# A nanobody against 5-formyltetrahydrofolate cyclo-ligase

## The starting interface

The starting design was a nanobody (VHH) seated against helices and adjoining loops of 5-formyltetrahydrofolate cyclo-ligase from Leptospira. All structures and binding outcomes here were computed, not measured in an assay.

Target sequence: MKLQSRNALRTLLTLLEEREKKDLAILEFLKEITFDARKIIAYSPDKWEVKVDPKVLGWEHSGKEIYFPRIQDEKLEFILPEAWESGPFGILEPKGTKTLNFKDAEWIIVPALGYDQLGYRLGRGGGFYDRTLFEMDFTKLIGLTYEELFPASFAKEDHDIRVGTIVTEKKIYQIV

Starting nanobody: EVQLVESGGGLVQAGGSLRLSCVASGITIGSRPMAWYRQPPGNERDWVATILGGGTLYADSVKGRFTVSRDNAKNTLYLQMNSLEPEDTATYYCWDFNNNIWGQGTLVTVSS

Co-folded model of the target and the binder:
């Protein structure tokens, strides 16, 4: 069951040692992968997710356009932030006039609790990324997780998305 | 082939103790994420305890009474159960997170 797998992953994340150090190592690999990209979709991490920090990634003065998700109906729109505001769930959401069609992103960095061996992601259960990115070329999607939690095993649903690249603090996995 | 085999279950009086063992083959337990679950008669499987590296976490219902540990030389996960209560009656399973492999279970019956 996905609920059991989500609960197991949250428990393991609570036990995980040196998360801050591991997050930084993940970001070093991510910096390398995204070095030449100009249009990237990223996310605002919660406590269960790898902490993607544009400052650490060197993105703030790079000329890159970094788009962030905002809930729109049952899907996500991707906005270049000019400001941030409180969203429906108390999570900060981007405010801005410029949006990006996800098909035009060079990389999409997707949040998750965990990934299986085939790159399928286990999210928090809202389904927003699955519904939004259904048609996306999975080779453009990057998932971030921790080596000790990879792979996770869980039941897949028909519309679950997968990522083509998984980055841990130890290595980059290319999914074929 | 990865296999997990639990043992050490049985009948015990309330207030007593048991130690369950889970012997792994086909994998090295090492520091891998492992867990104990239990299934009371007629109920769903409930989480009991998790171990990752040197860290442990417990369900509130067993905290302070149960201890999960492992012996890497024997490739074995343990669950030490103290101050047992009739509500602890269940089939106990060990679980390998990365492979999603369950043992066959060992029955613990706590009599009042």
């Amino acid at each position: 069951m996905k609920l059991q797998s989500r609960n197991a992953l949250r428990t393991l994340l609570t036990l995980l040692e040196e998360r801050e150090k591991k997050d930084l190592a993940i970001l070093e690999f991510l910096k390398e992968i995204t070095f030449d990209a100009r249009k990237i979709i990223a996310y605002s991490p919660d406590k269960w997710e790898v902490k993607v920090d544009p400052k650490v990634l060197g993105w703030e003065h790079s000329g890159k356009e970094i788009y962030f998700p905002r809930i729109q109906d049952e899907k996500l729109e991707f906005i270049l932030p000019e400001a941030w505001e409180s969203g429906p769930f108390g999570i900060l959401e981007p405010k801005g006039t410029k949006t990006l069609n996800f098909k035009d992103a060079e990389w999409i960095i997707v949040p998750a609790l965990g990934y299986d061996q085939l790159g399928y992601r286990l999210g928090r259960g809202g389904g927003f990324y699955d519904r939004t990115l259904f048609e996306m070329d999975f080779t453009k999607l990057i998932g971030l997780t921790y080596e000790e939690l990879f792979p996770a095993s869980f039941a897949k649903e028909d519309h679950d998305i997968r990522v083509g690249t998984i980055v841990t603090e130890k290595k980059i996995y290319q999914i074929v | 082939e990865v296999q997990l085999v639990e043992s050490g279950g049985g009948l015990v009086q309330a207030g007593g103790s048991l130690r369950l063992s889970c012997v792994a083959s086909g994998i090295t337990i090492g520091s891998r994420p492992m867990a104990w679950y239990r299934q009371p008669p007629g109920n769903e499987r409930d989480w009991v305890a998790t171990i990752l590296g040197g860290g442990t976490l417990y369900a509130d219902s067993v905290k302070g009474r149960f201890t999960v540990s492992r012996d890497n030389a024997k490739n074995t996960l343990y669950l030490q159960m103290n101050s047992l209560e009739p509500e602890d009656t269940a089939t106990y399973y060990c679980w390998d997170f990365n492979n999603n492999i369950w043992g066959q279970g060992t029955l613990v019956t706590v009599s009042s």

Residues are numbered sequentially along each chain, not by an antibody scheme. The binder's P33 in CDR1, with T50, L52 and L57 in CDR2, covered a helical face around the target's T11, L12 and L15. In CDR3, W95 met the target's A8, F97 lay between its helices, and N98 and N100 reached its P151 and S153, respectively. Each round mutated the parent, the best design up to that point.

## The helical face and its borders

Round 1 introduced G55S in CDR2, where glycine had only grazed the target's L15. The variant's predicted affinity was higher than the parent's. Serine rested against L15 and hydrogen-bonded to the target's E17, although the binder's L57 lost touch with the target's T14. A small side chain probably offered contacts that glycine could not, and G55S was carried forward.

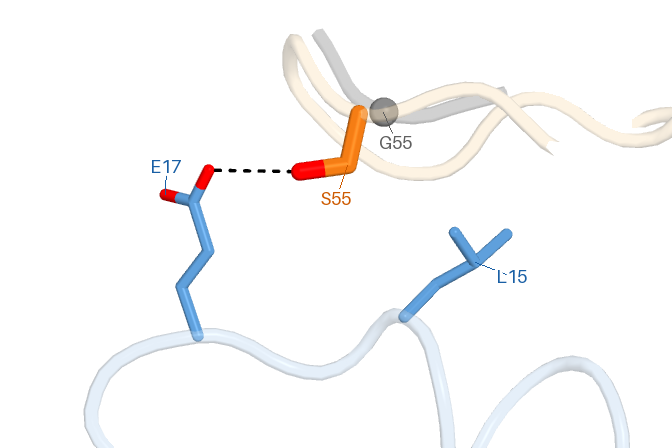
G55S beside the target's L15 and E17, with the old side chain gray, the new one orange and target residues blue. Dashes in these pictures mark polar contacts in a single prediction; a bond that most other predictions lack is treated as absent in the text.

Round 2 tried F97Y, adding a hydroxyl to the ring that sat among the target's L9, L12, L149 and A152. By the model's reckoning, this was a weaker binder than the parent. Tyrosine kept those neighbors and hydrogen-bonded to the L149 backbone, but the binder's N98 lost a bond to the target's E148 backbone. Accommodating the hydroxyl may have disturbed CDR3.

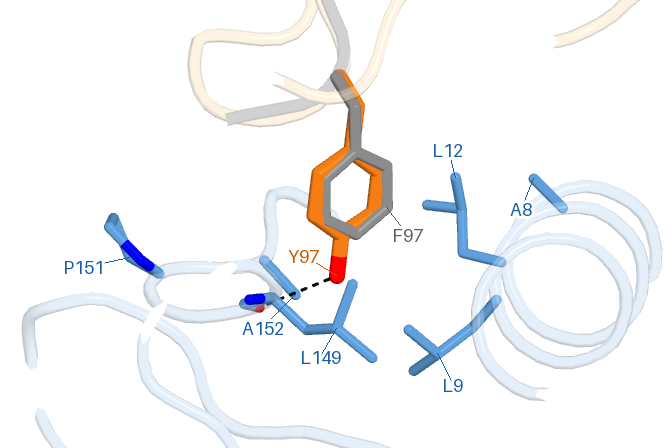
F97Y among the target's L9, L12, L149 and A152.

Round 3 combined S31R and L57A. The serine had skimmed the target's E148, and the leucine had leaned on its T11 and L15. Carrying both, the binder was predicted to bind better. R31 formed a salt bridge with the target's E17, while the binder's S55 lost its bond there. A57 retained L15, and the binder's framework residue W47 took up contact with T11. Charge pairing or repacking could explain the gain, and both mutations entered the parent.

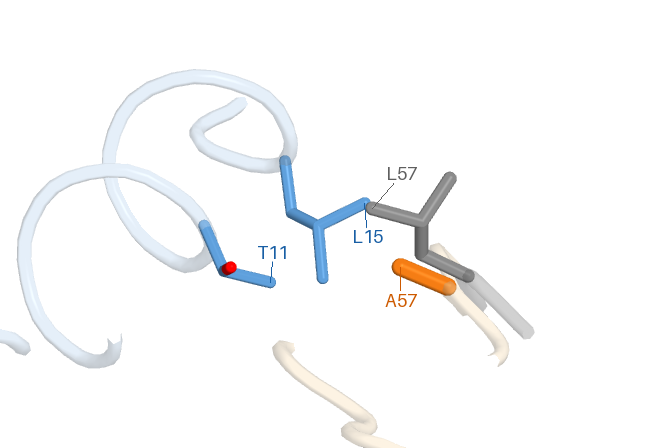
L57A beside the target's T11 and L15.

## Around the target's L12

Round 4 paired P33W with T56V. Proline had rested on the target's L12, and threonine had brushed its L15. Predicted binding fell sharply, and the model could not place the binder with confidence. Tryptophan may have been too bulky for the proline's space, though neither mutation was tested alone.

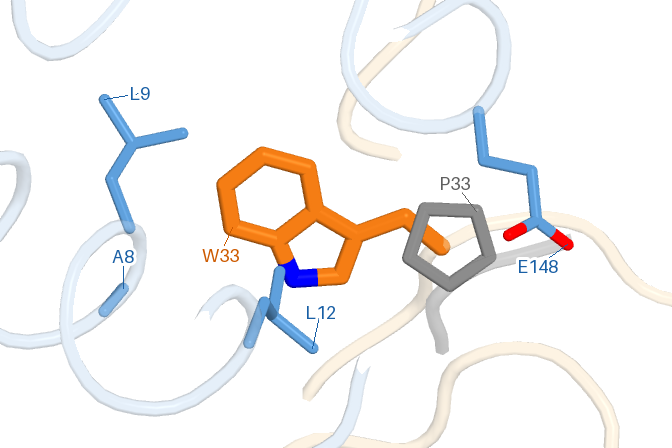
P33W with the target's A8, L9, L12 and E148.

Round 5 brought L52F and N98E. The leucine had nestled among the target's L12, L15, L16 and E148, and the asparagine had hydrogen-bonded to the backbone of E148 and P151. Modelled binding afterward was weaker. F52 additionally reached the target's L149, but the binder's T50 left L12, and E98 made only glancing contact. Glutamate cannot donate hydrogen bonds as an amide does, which may have mattered alongside crowding by the ring.

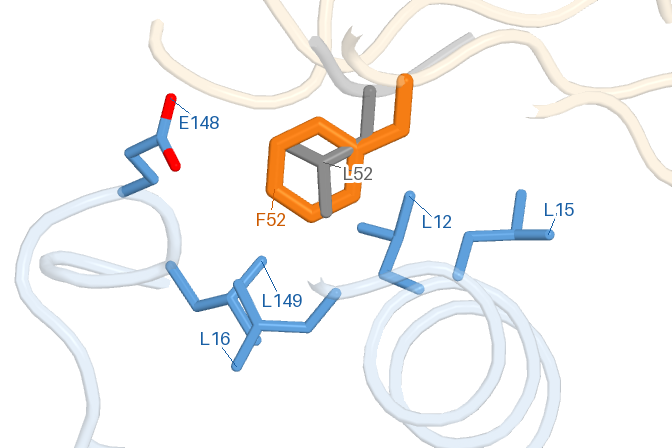
L52F among the target's L12, L15, L16, E148 and L149.

Round 6 made P33D and L52H, replacing two residues that shared the target's L12. With these, the binder was expected to grip the target far worse. No reliable pose emerged. A charge and a polar ring probably suited this leucine-rich surface poorly, since burying them means stripping away water.

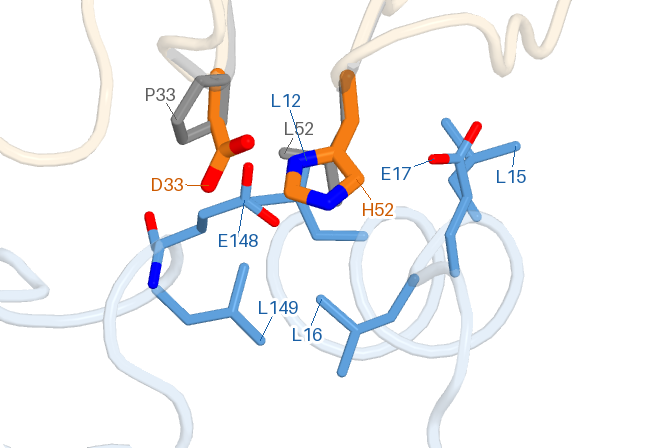
L52H and P33D laid onto the parent's pose, near the target's L12, L15, L16 and E148.

Round 7 joined L52V to F97Y, altering the residues that reached the target's L16 and L149, respectively. The variant's computed affinity was much lower. Valine lost L16, while tyrosine again bonded to the L149 backbone. The binder's S55 gained a bond to the target's L15 backbone, but N98 lost its bond to the target's E148, and N100 lost one to S153. Shortening residue 52 plausibly added to the tyrosine's earlier penalty.

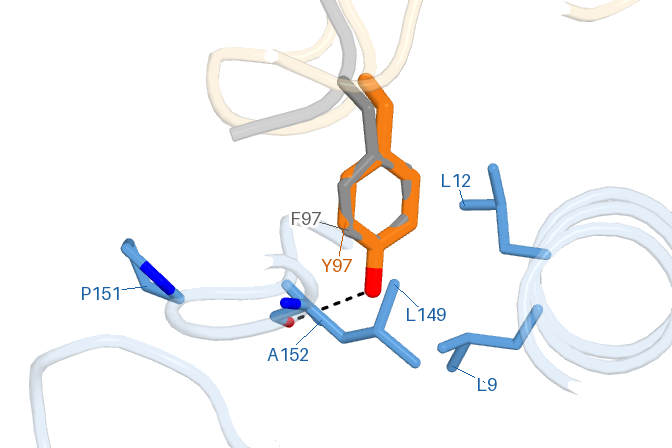
F97Y with the target's L9, L12, L149 and A152.

## The loop at P151 and the neighboring helices

Round 8 tested N98V alone, replacing the amide that bonded to the target's E148 and P151 backbone. The model judged it a far weaker binder. Valine lay against P151 without either bond, and the binder's N100 lost its hydrogen bond to the target's S153. Nonpolar contact apparently could not replace the polar anchoring of CDR3.

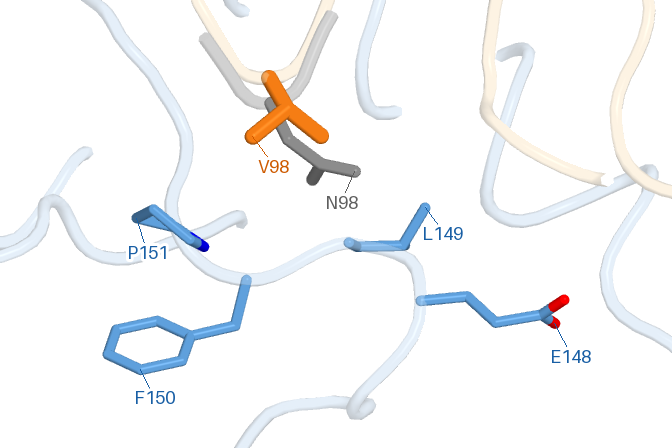
N98V beside the target's E148 to P151.

Round 9 combined S55M, at the serine touching the target's L15, with N98V, at the same backbone-bonding asparagine. Carrying this pair, the binder was predicted to bind much worse. Its placement was too uncertain to read contacts. N98V had been costly by itself, so little could be concluded about methionine.

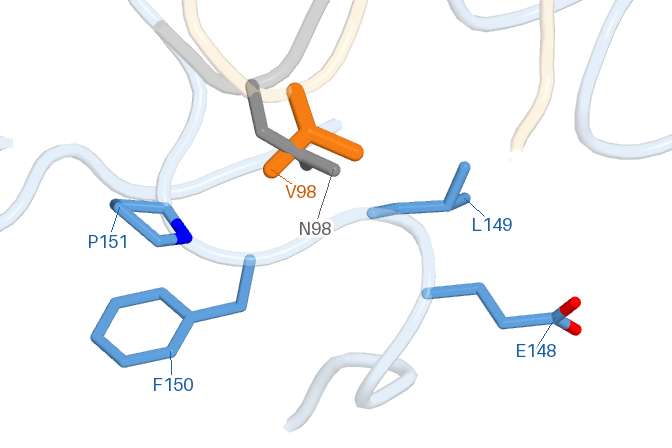
N98V with the target's E148, L149, F150 and P151.

Round 10 paired R31Q with L52V. Arginine had formed the salt bridge to the target's E17, and leucine had spanned its L12, L15, L16 and E148. Computed binding dropped steeply. Glutamine merely skimmed E148 and valine fell short of L16, although the binder's S55 bonded to the L15 backbone. Lost charge pairing and lost packing could each have contributed.

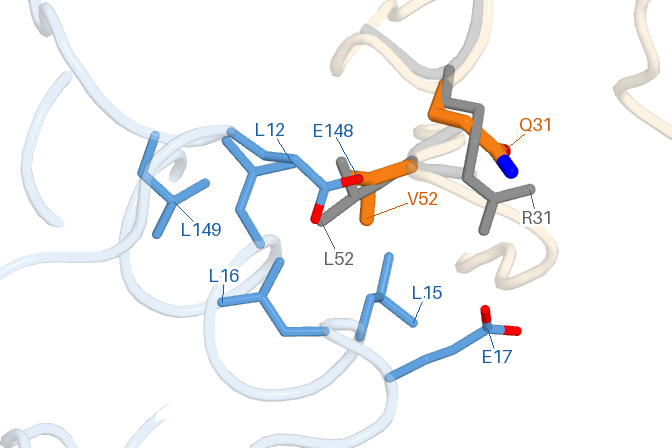
L52V and R31Q near the target's L12, L15, L16, E17 and E148.

Round 11 tried N98I, again at the residue bonded to the target's E148 and P151. Predicted binding was weaker than the parent's. Isoleucine sat against P151, both backbone bonds vanished, and the binder's N100 again lost its bond to the target's S153. The missing amide was the likely cause, though the contacts did not explain why the loss was milder than with valine.

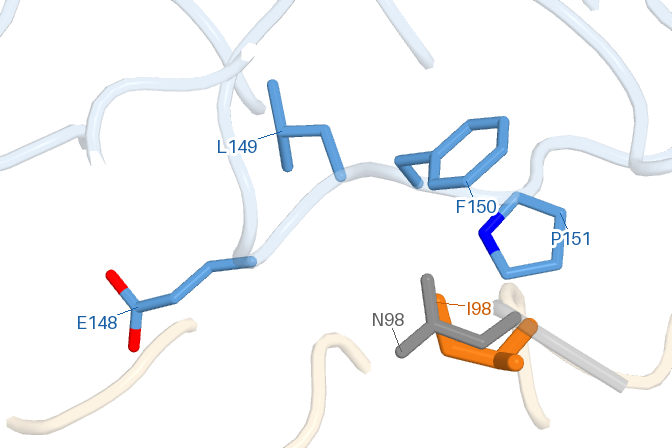
N98I beside the target's E148 to P151.

Round 12 introduced T50D and N98F. Threonine had contacted the target's T11, L12 and L15, and asparagine had held the E148 and P151 backbone. This binder's modelled grip was far poorer, with no dependable pose. A carboxylate facing leucines and a ring replacing a hydrogen-bond donor were both plausible liabilities.

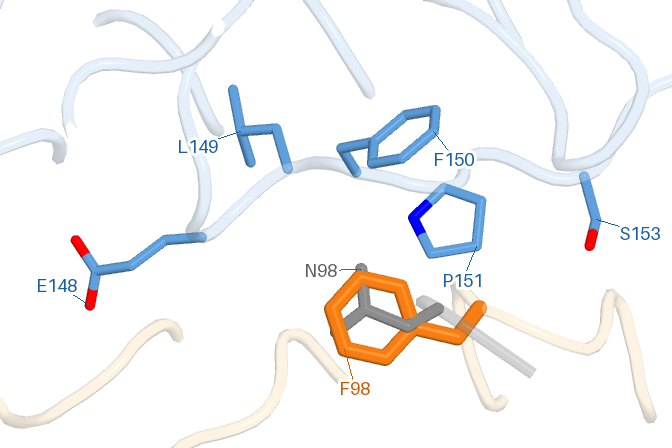
N98F with the target's E148 to P151 and S153.

Round 13 tested F97L, at the ring bridging the target's L9 and L12 to its L149 and A152. Predicted affinity was far below the parent's. Leucine kept L9 and L12 but missed L149 and A152, while the binder's N98 and N100 lost their bonds to the target's E148 and S153, respectively. Hydrophobicity alone seemed insufficient without the ring's reach.

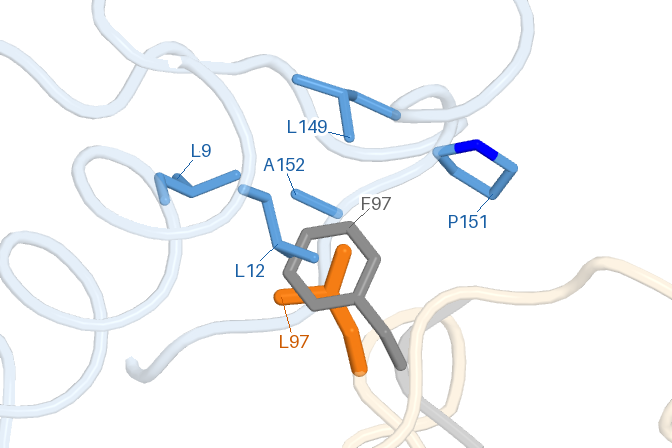
F97L among the target's L9, L12, L149 and A152.

## The CDR2 turn and the CDR3 face

Round 14 made T56Q, where threonine had lightly touched the target's L15. By the model's estimate, the variant was about as good a binder as the parent. Glutamine touched L15 just as lightly, suggesting that this position lay largely outside the interface. The parent kept threonine.

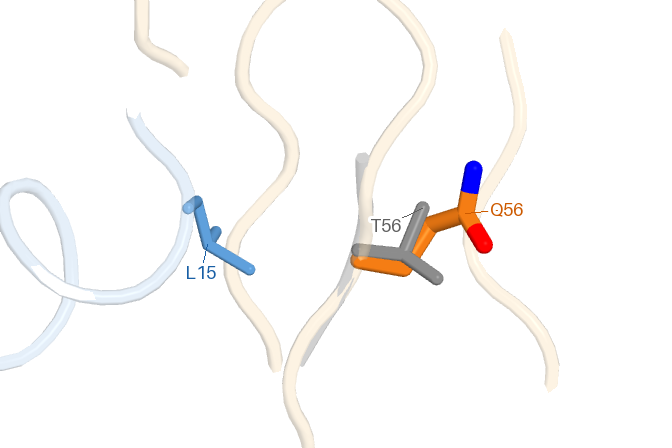
T56Q near the target's L15.

Round 15 tried S55E, at the serine resting on the target's L15. Carrying it, the binder was expected to bind much like the parent. Glutamate kept L15 and also met the target's E17, bringing like charges close. Added contact may have offset the repulsion, or water may have screened it at this edge. Serine was retained.

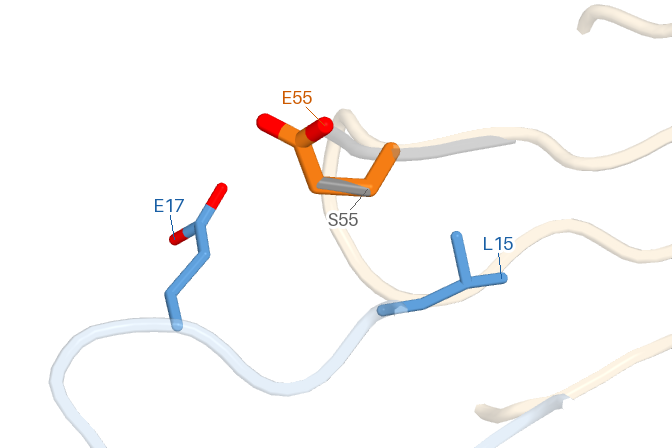
S55E beside the target's L15 and E17.

Round 16 combined N98M and N100D, whose asparagines had hydrogen-bonded to the target's E148 and P151, and to its S153, respectively. Predicted binding went down. Methionine only brushed the loop, and aspartate touched S153 without bonding. New contacts, from the binder's Y37 to the target's Q4 and from S55 to E17, apparently did not repay the lost hydrogen bonds.

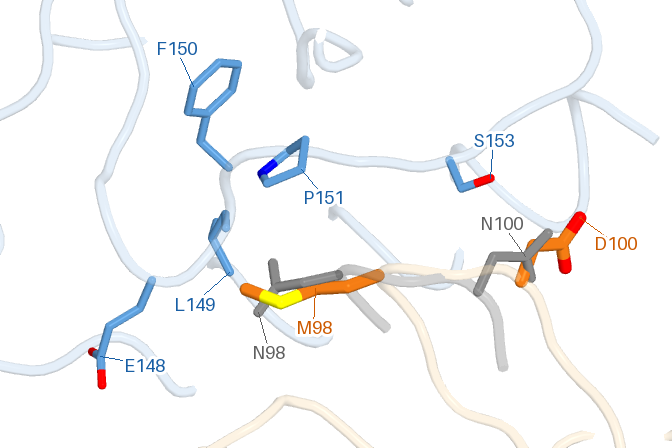
N98M and N100D beside the target's E148 to P151 and S153.

Round 17 made F97G, removing the side chain that lay among the target's L9, L12, L149 and A152. Modelled binding was far weaker, and the pose became uncertain. Glycine presumably left the hydrophobic pocket empty and made CDR3 more flexible.

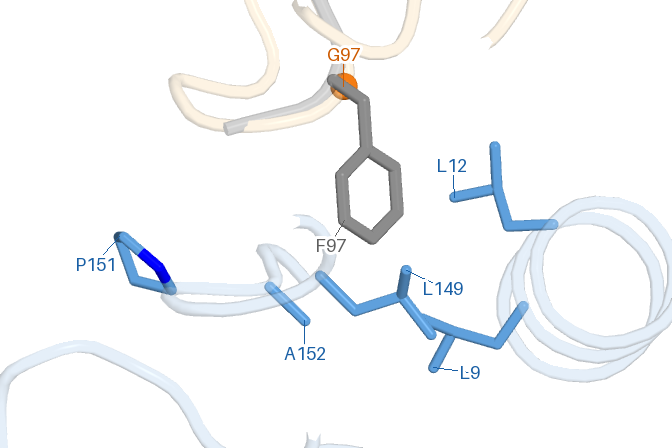
F97G with the target's L9, L12, L149 and A152.

Round 18 paired L52V with G54S. Leucine had contacted the target's L12, L15, L16 and E148, while glycine had grazed its E17. The predicted grip on the target was much worse. Valine kept only L12 and L15, S54 stayed marginal, and the binder's S55 bonded to the L15 backbone. Every L52V variant had lost L16 and fared badly, which implicated the shorter side chain, although it was never tested alone.

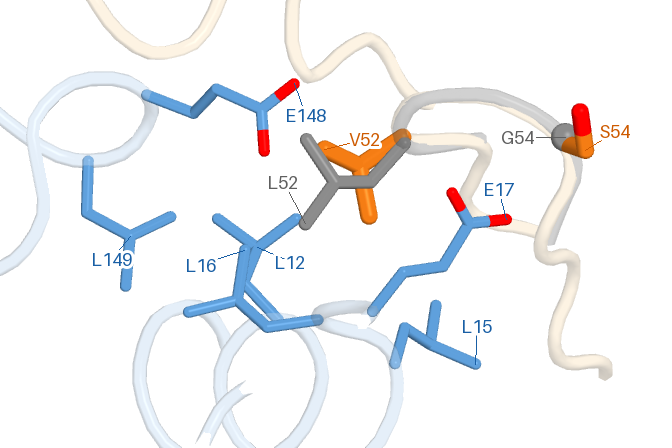
L52V and G54S near the target's L12, L15, L16, E17 and E148.

## The interface as a whole

The best design came from round 3 and carried S31R, G55S and L57A. It was predicted to bind far better than the starting nanobody, with a confidently modelled interface.

Final nanobody: EVQLVESGGGLVQAGGSLRLSCVASGITIGRRPMAWYRQPPGNERDWVATILGGSTAYADSVKGRFTVSRDNAKNTLYLQMNSLEPEDTATYYCWDFNNNIWGQGTLVTVSS

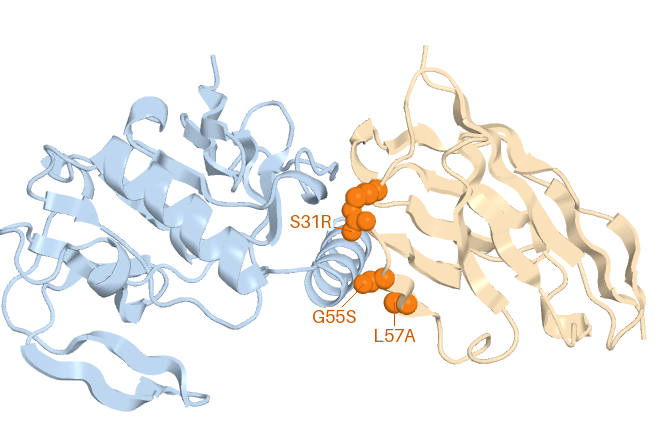
The final complex, with the target pale blue, the binder pale orange and side chains that differ from the start as orange spheres.

Against this target, the predictions favored close nonpolar packing bordered by specific polar contacts. The clearest preferences were for phenylalanine at binder position 97, spanning the target's L9, L12, L149 and A152, and asparagine at 98, bonding to its E148 and P151 backbone. The binder's N100 supplemented these at the target's S153. Evidence from paired mutations also favored leucine at 52, long enough to reach the target's L16, and the compact, uncharged P33 and T50 over its L12.

At the edge, the predictions favored a small side chain over glycine at binder position 55, and the combination of R31, facing the target's E17, with A57. They tolerated glutamate at 55 and glutamine at 56. They disfavored shrinking residue 97 or adding a hydroxyl to it, replacing the amide at 98 with a hydrocarbon, and combinations that put charge or extra bulk against the target's L12.